# Side-chain replacements in a minibinder against sigma-70

A phenylalanine set among the alanines of a helix marked the site examined on bacterial RNA polymerase subunit sigma-70. The binder was a 68-residue helical miniprotein.

Target sequence: MLDPDVVLRADGAAVRAGATREVCGAASVADTFSGRARLAQAALVNGAVGAVWAPGGRPRVVFGFTITRGKIVGIDLVADPERLRQLDLAVLDD

Starting binder: SSLEEEVRSNKKLRKELKELAAEAAKAIFEAGGKSKSPKSLYSLERFLARILKRVIRRYEEEIAAAAQ

This is the structural model for those sequences.
């Protein structure tokens, strides 16, 4: 499912909130996600596969996934309020 | 959205999404108490499988609705 060379990239707002700007490799990316990803809900992000962490119903972090040949090769964390406002989000119930 | 229209009209993209759906369904089925990976990797894979399964279900529902 994850490409061994998957790359996670975080925007400036996410980095200021404690994320690492760029993480490479499935094991390293998984270590970064430890514990907090469970709270994220599935979402369509501009019509594509994504997830959103929205405590209290307000989106704070959006996850975008880049999929190539049946593998996740990229993950983008968007936390900048201006960028979040520009996204077309459809949060999906579990 | 123009991406939703692209999914409907692009046979290659639909095939990739269907293959991803099958892989996600298999991963969720196998994740029910089975672990061969380090804890953090297993946890992330379960999270991703959950997200993918849910989104694929939404796409399948939309494709079925459009066919009627």
């Amino acid at each position: 499912m994850l490409d061994p060379d998957v790359v996670l990239r975080a925007d400036g707002a996410a980095v200021r909130a404690g994320a690492t700007r760029e993480v490479c490799g499935a094991a390293s990316v998984a270590d970064t996600f430890s514990g907090r990803a469970r709270l994220a809900q599935a979402a369509l992000v501009n019509g594509a596969v994504g997830a959103v962490w929205a405590p209290g119903g307000r989106p704070r972090v959006v996850f975008g996934f880049t999929i190539t040949r049946g593998k996740i090769v990229g993950i983008d964390l968007v936390a900048d309020p201006e960028r979040l406002r520009q996204l077309d989000l459809a949060v999906l119930d579990d | 959205s123009s991406l939703e229209e692209e999914v409907r009209s692009n046979k290659k993209l639909r095939k990739e999404l269907k293959e991803l759906a099958a892989e996600a369904a298999k991963a969720i089925f196998e994740a029910g108490g089975k672990s061969k990976s380090p804890k953090s990797l297993y946890s992330l894979e379960r999270f991703l499988a959950r997200i993918l399964k849910r989104v694929i279900r939404r796409y399948e529902e939309e494709i079925a609705a459009a066919a009627q």

All structures and binding outcomes here were computed, and no measured affinity supports them. The starting binder could not be placed reliably on the target.

1. I51V, in the binder's second helix, left predicted affinity about the same. Neither version had a dependable pose, so contacts offered no explanation. The starting design remained the running best.

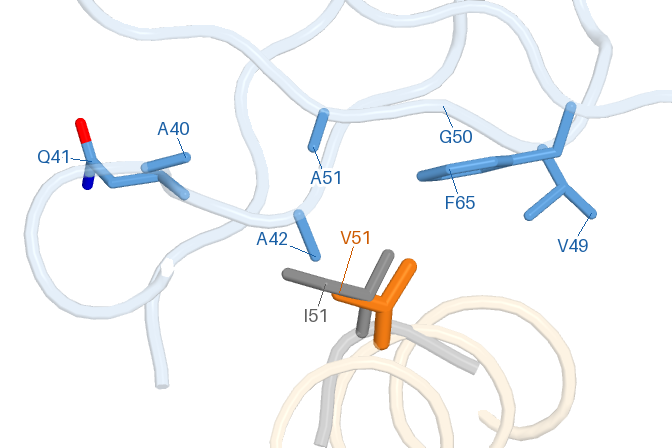
I51V near target A42, A51 and F65, with the old side chain gray, the new one orange and target residues blue. In every panel, a dashed line is a polar contact in that particular model; only those that persist from model to model count as bonds in the text.

2. E23R in the first helix, with L41F, L48K and Y59F in the second, gave a poorer predicted binder. Its position on the target stayed uncertain, and no single replacement could be blamed. The mutant was dropped.

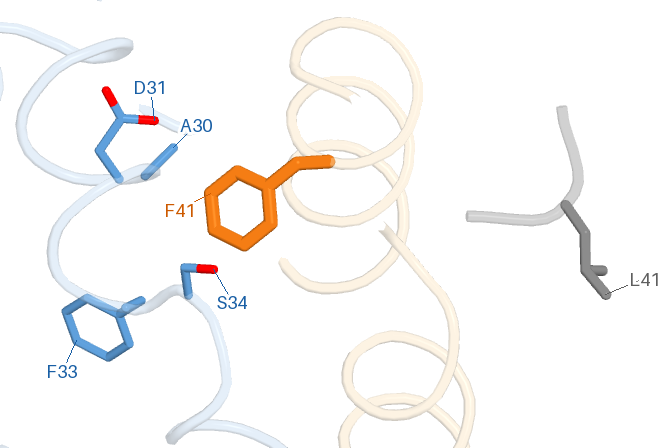
L41F near target A30, F33 and S34, with the old binder laid onto the new pose.

3. R54P lowered predicted affinity and was not kept. There were no reliable contacts to compare, but proline lacks a backbone amide hydrogen and may have disturbed the second helix.

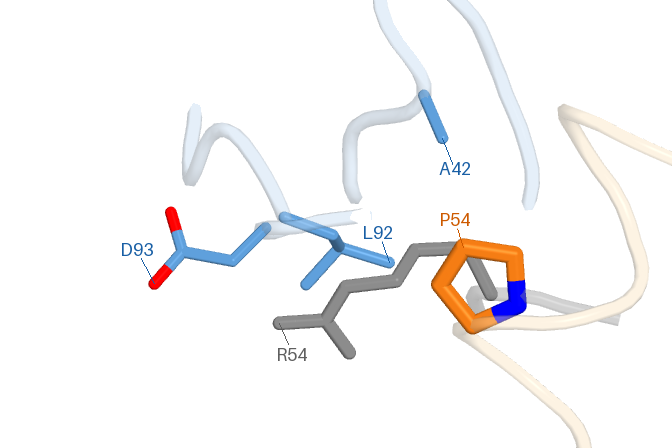
R54P near target A42, L92 and D93.

4. With E16D, L20T and L44F, the modelled interface improved, and the mutant became the running best. A defined pose emerged, in which binder F44, on the second helix, lay against target L2, A30, F33 and I75. On the first helix, T20 met target M1, G70 and I72 and hydrogen-bonded to the G70 backbone, while D16 grazed target I67, R69 and G70. An aromatic ring plausibly suited the nonpolar patch around target F33, although the replacements were not tested separately.

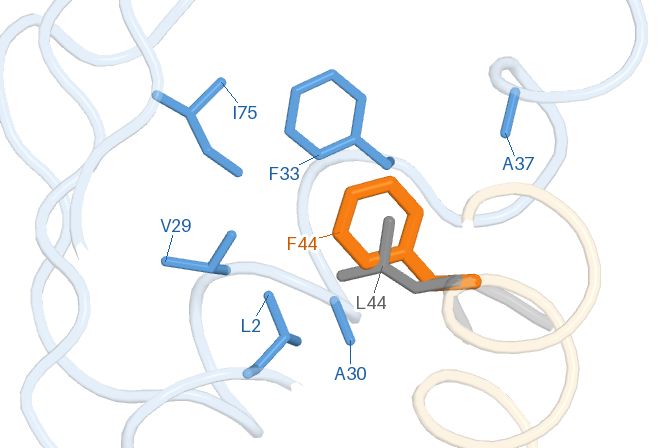
L44F among target L2, A30, F33 and I75.

5. I51V, on this new background, was predicted to bind more weakly. Binder I51 had rested on the target strand residues A42 and A51, and with valine the pose became uncertain. This particular design may have depended on the longer side chain, and isoleucine was retained.

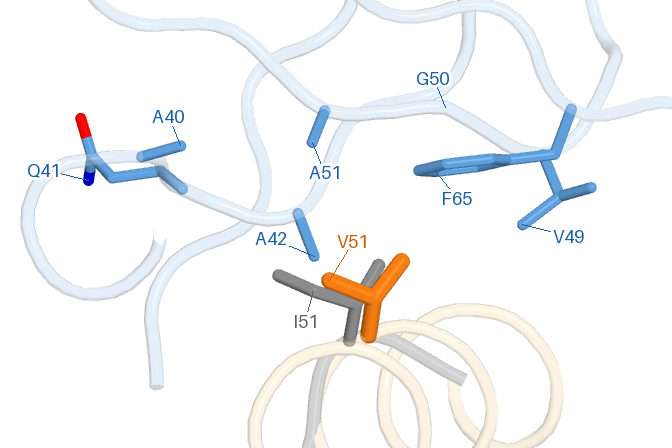
I51V beside target A42, V49 and A51.

6. A24V, in the first helix, raised predicted affinity and was carried forward. Alanine had packed against target M1, whereas valine only brushed it, so the contacts did not explain the gain.

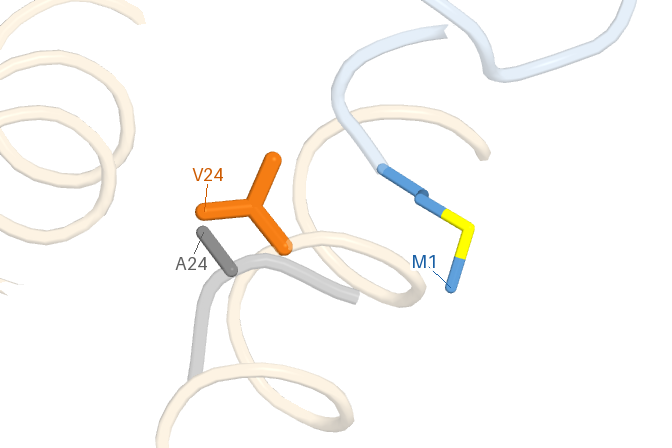
A24V beside target M1.

7. L41Q, R54K and Y59F made a far poorer predicted binder, which was discarded. Previously, binder L41 had touched target A26 and A30, R54 had met target A42 and L92, and Y59 had leaned on target L44. R54 and Y59 had also hydrogen-bonded to the target backbone at D93 and G47, respectively. The mutant had no reliable pose, perhaps because several supports along the second helix changed at once.

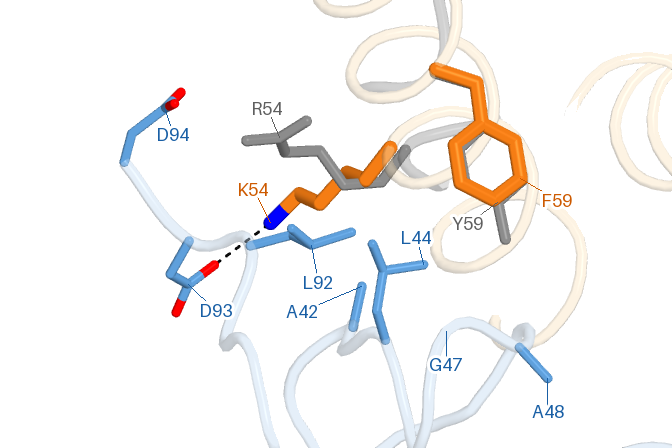
R54K and Y59F near target A42, L44, G47 and D93.

8. R8K lowered predicted affinity, so arginine stayed. The replacement preserved the positive charge at this first-helix position, and neither residue contacted the target consistently, leaving the loss unexplained.

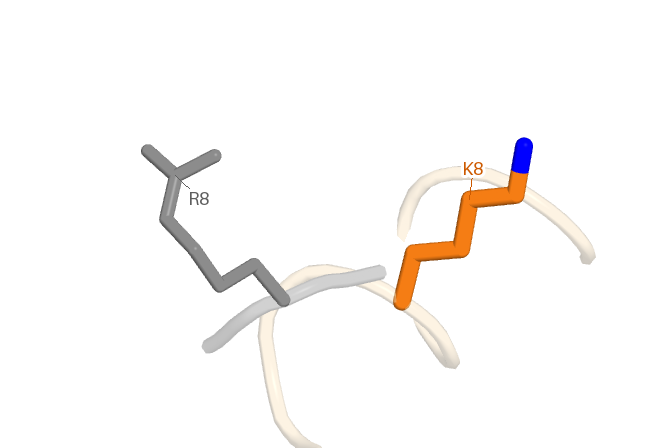
R8K, with the old binder laid onto the new pose and no target residue near enough to draw.

9. With F44V, V55A, R57M and Y59A, the modelled interface deteriorated sharply, and the running best stood. The mutant could no longer be placed with confidence. It lacked the ring that had covered the target F33 patch, and it shortened the side chains that had met target L44 and V49. It also removed binder R57's salt bridge to target D94 and Y59's hydrogen bond. Lost nonpolar burial was a likely contributor, though each replacement's share was unknown.

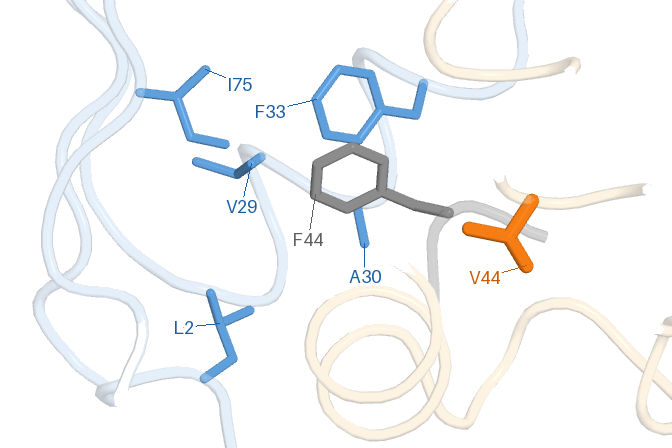
F44V among target L2, V29, A30, F33 and I75.

10. N10L was predicted to bind far more tightly and became the running best. Asparagine at this first-helix position had made no lasting contact, whereas leucine packed against the target strand residue V49. Binder L13, a turn away, also gained contacts with target M1, I67 and I72. The leucine probably extended the helix's nonpolar face and helped seat it on the target.

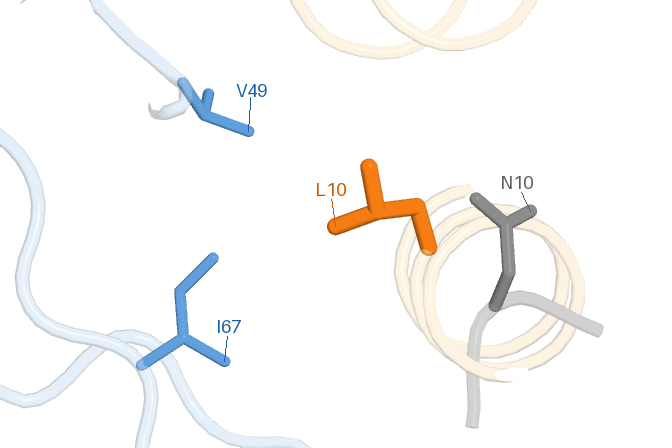
N10L near target V49 and I67, with the old binder laid onto the new pose.

11. F47A, I51V, R54Y and Y59T gave much lower predicted affinity and were rejected. No dependable pose remained. Binder F47 had covered target F33, A37 and A40, a span that alanine was unlikely to match, and I51 had met target A42 and A51. The residues that bonded to the target backbone at D93 and G47 were also replaced, so lost packing and lost hydrogen bonds could both have mattered.

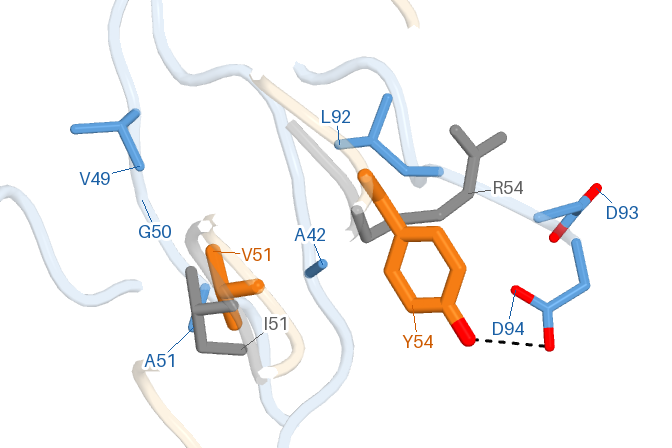
I51V and R54Y near target A42, A51, L92 and D93.

12. K18R, A27K, R46L and Y59F yielded a poorer predicted binder and were not kept. Binder positions 18, 27 and 46 had no stable target contact before or after. F59 still lay against target L44 but, lacking the hydroxyl, lost the hydrogen bond to target G47, a possible cause of the decline. Packing also shifted: binder L10 left target V49 and L13 left target M1 and I67, while binder L17, T20 and L48 gained target V49, G70 and L2, respectively.

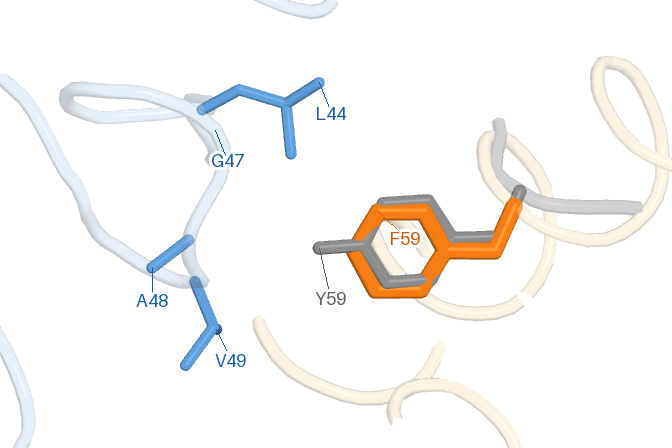
Y59F near target L44, G47 and V49.

13. I51V, now in the presence of binder L10, made little difference to predicted affinity. Valine kept target A42 but lost target A51. Elsewhere, binder V55 gained target L92 and binder R58 left target L44. Better anchoring of the first helix may have made the shorter side chain more tolerable than in mutant 5. The running best was unchanged.

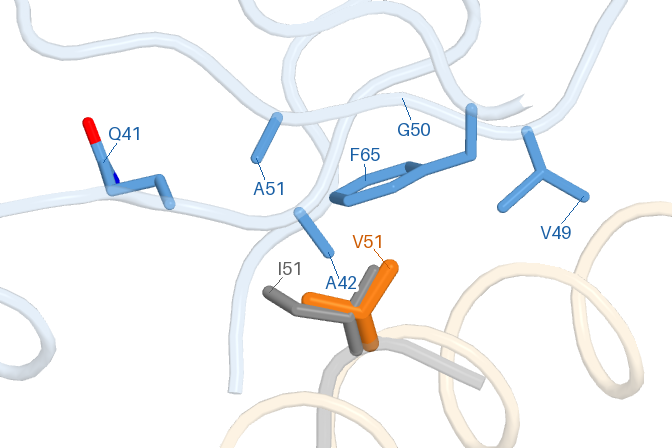
I51V near target A42, A51 and F65.

14. P38L, L41Q, E45N and I51V, all in the second helix, improved the modelled interface and were carried forward together. Binder Q41 lay against target A27 and A30, where leucine had met A26 and A30, and neighbouring binder S40 gained a hydrogen bond to target S34. Position 38 still made no steady contact, position 45 still only grazed target L2, and the shifts around V51 repeated those of mutant 13. The new hydrogen bond may have helped, but no one replacement could be credited.

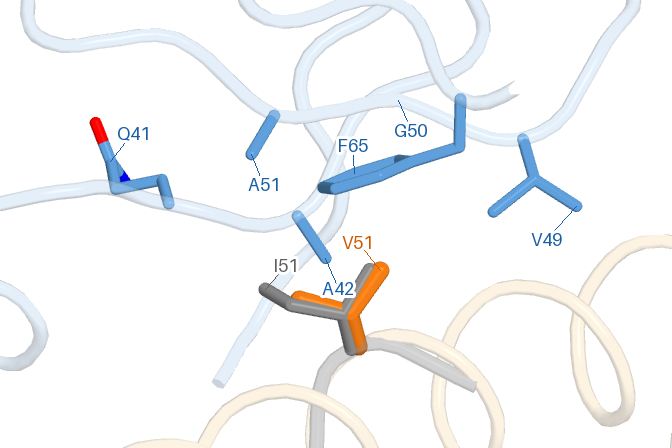
I51V beside target A42, V49 and A51.

15. The S9A, S37E and V55F mutant was predicted to bind more weakly and was set aside. Binder F55 kept valine's contacts with target L44, V49 and L92 and added A42 and A43. However, binder L10 lost target V49, and binder S40 lost both its packing against target D31 and its bond to S34. Position 9 stayed off the interface. The larger ring may have displaced the binder, or E37 may have been repelled by target D31, which it brushed.

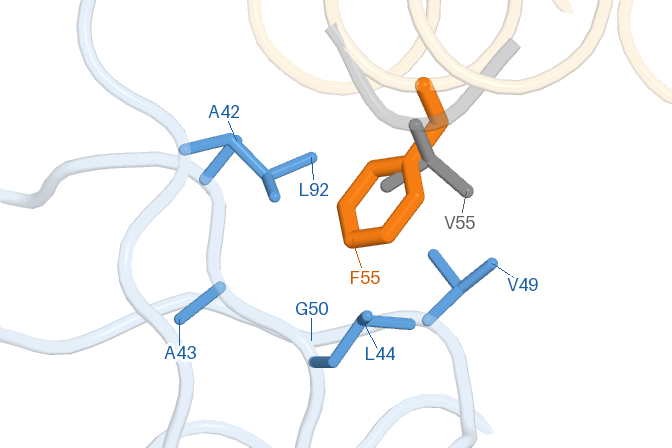
V55F among target A42, A43, L44, V49 and L92.

16. R54K left predicted affinity essentially unchanged and was not adopted. Lysine preserved the packing against target A42, L92 and D94 and added a salt bridge to D94. Either long, positive side chain appeared to suit this acidic end of the target, suggesting that R54K alone did not account for mutant 7.

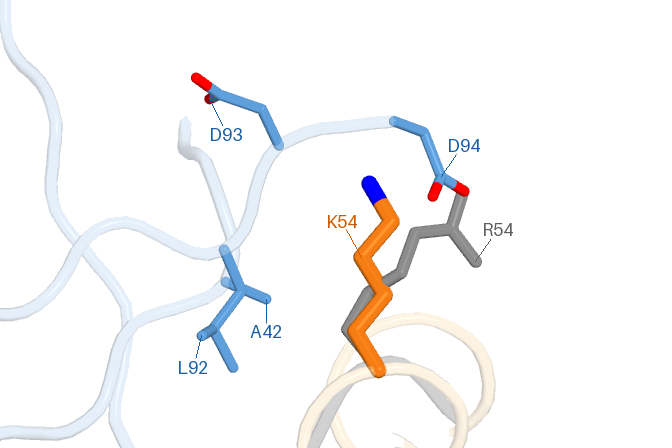
R54K near target A42, L92, D93 and D94.

17. L10I gave a comparable predicted binder, and leucine was retained. Isoleucine gave up target V49 and only skimmed target I67. Nonpolar character at this position may therefore have mattered more than the particular contact with V49.

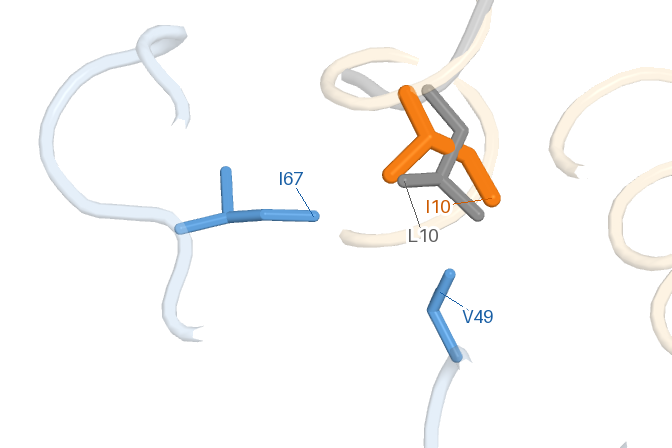
L10I near target V49 and I67.

18. With F44M, the modelled interface was about as good as before, and the running best stood. Methionine kept target L2, A30 and F33 but lost V29 and I75, while binder F47 gained contact with target F33. A large, flexible nonpolar side chain apparently could stand in for the ring.

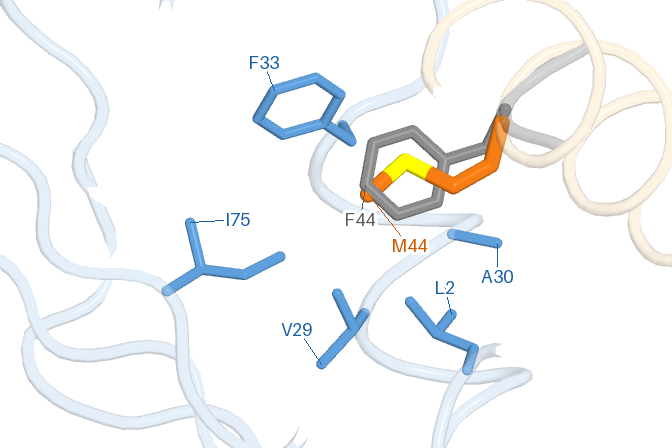
F44M among target L2, V29, A30, F33 and I75.

The best design overall was mutant 14, a far better predicted binder than the start, with a confidently modelled interface. It carried N10L, E16D, L20T, A24V, P38L, L41Q, L44F, E45N and I51V.

Final binder: SSLEEEVRSLKKLRKDLKETAAEVAKAIFEAGGKSKSLKSQYSFNRFLARVLKRVIRRYEEEIAAAAQ

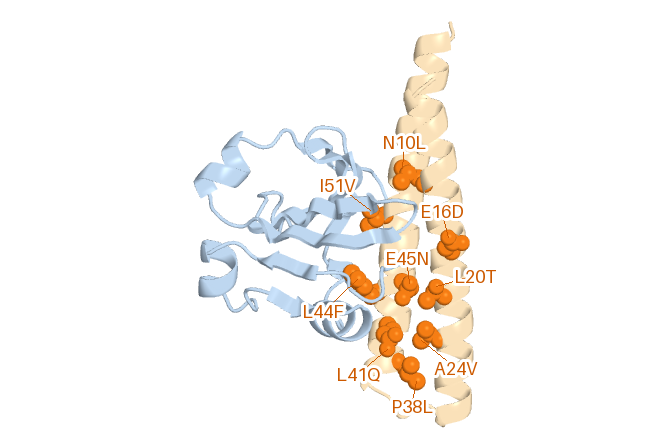
The final complex, with the target pale blue, the binder pale orange and side chains that differ from the start as orange spheres.

The predictions favored a broad nonpolar face spanning both binder helices. On the first, position 10 did well with leucine or isoleucine, while L13 and L17 covered the area around target M1. On the second, position 44 suited phenylalanine or methionine against the target F33 patch, with F47 and L48 packing nearby. Binder V51, L52 and V55 covered the target strand residues A42, L44 and V49, and isoleucine served as well as valine at 51 once L10 was present.

Polar contacts bordered this face in the favored design: binder S40 bonded to target S34, Y59 bonded to the target G47 backbone, and positive side chains at 54 and 57 lay beside the target's acidic tail. The predictions disfavored proline at 54 and, for unclear reasons, lysine at 8. Mutants that put small residues at 44 or 47, changed the size of V55 or replaced Y59 were also poorer predicted binders, although each of those replacements was tried only alongside others.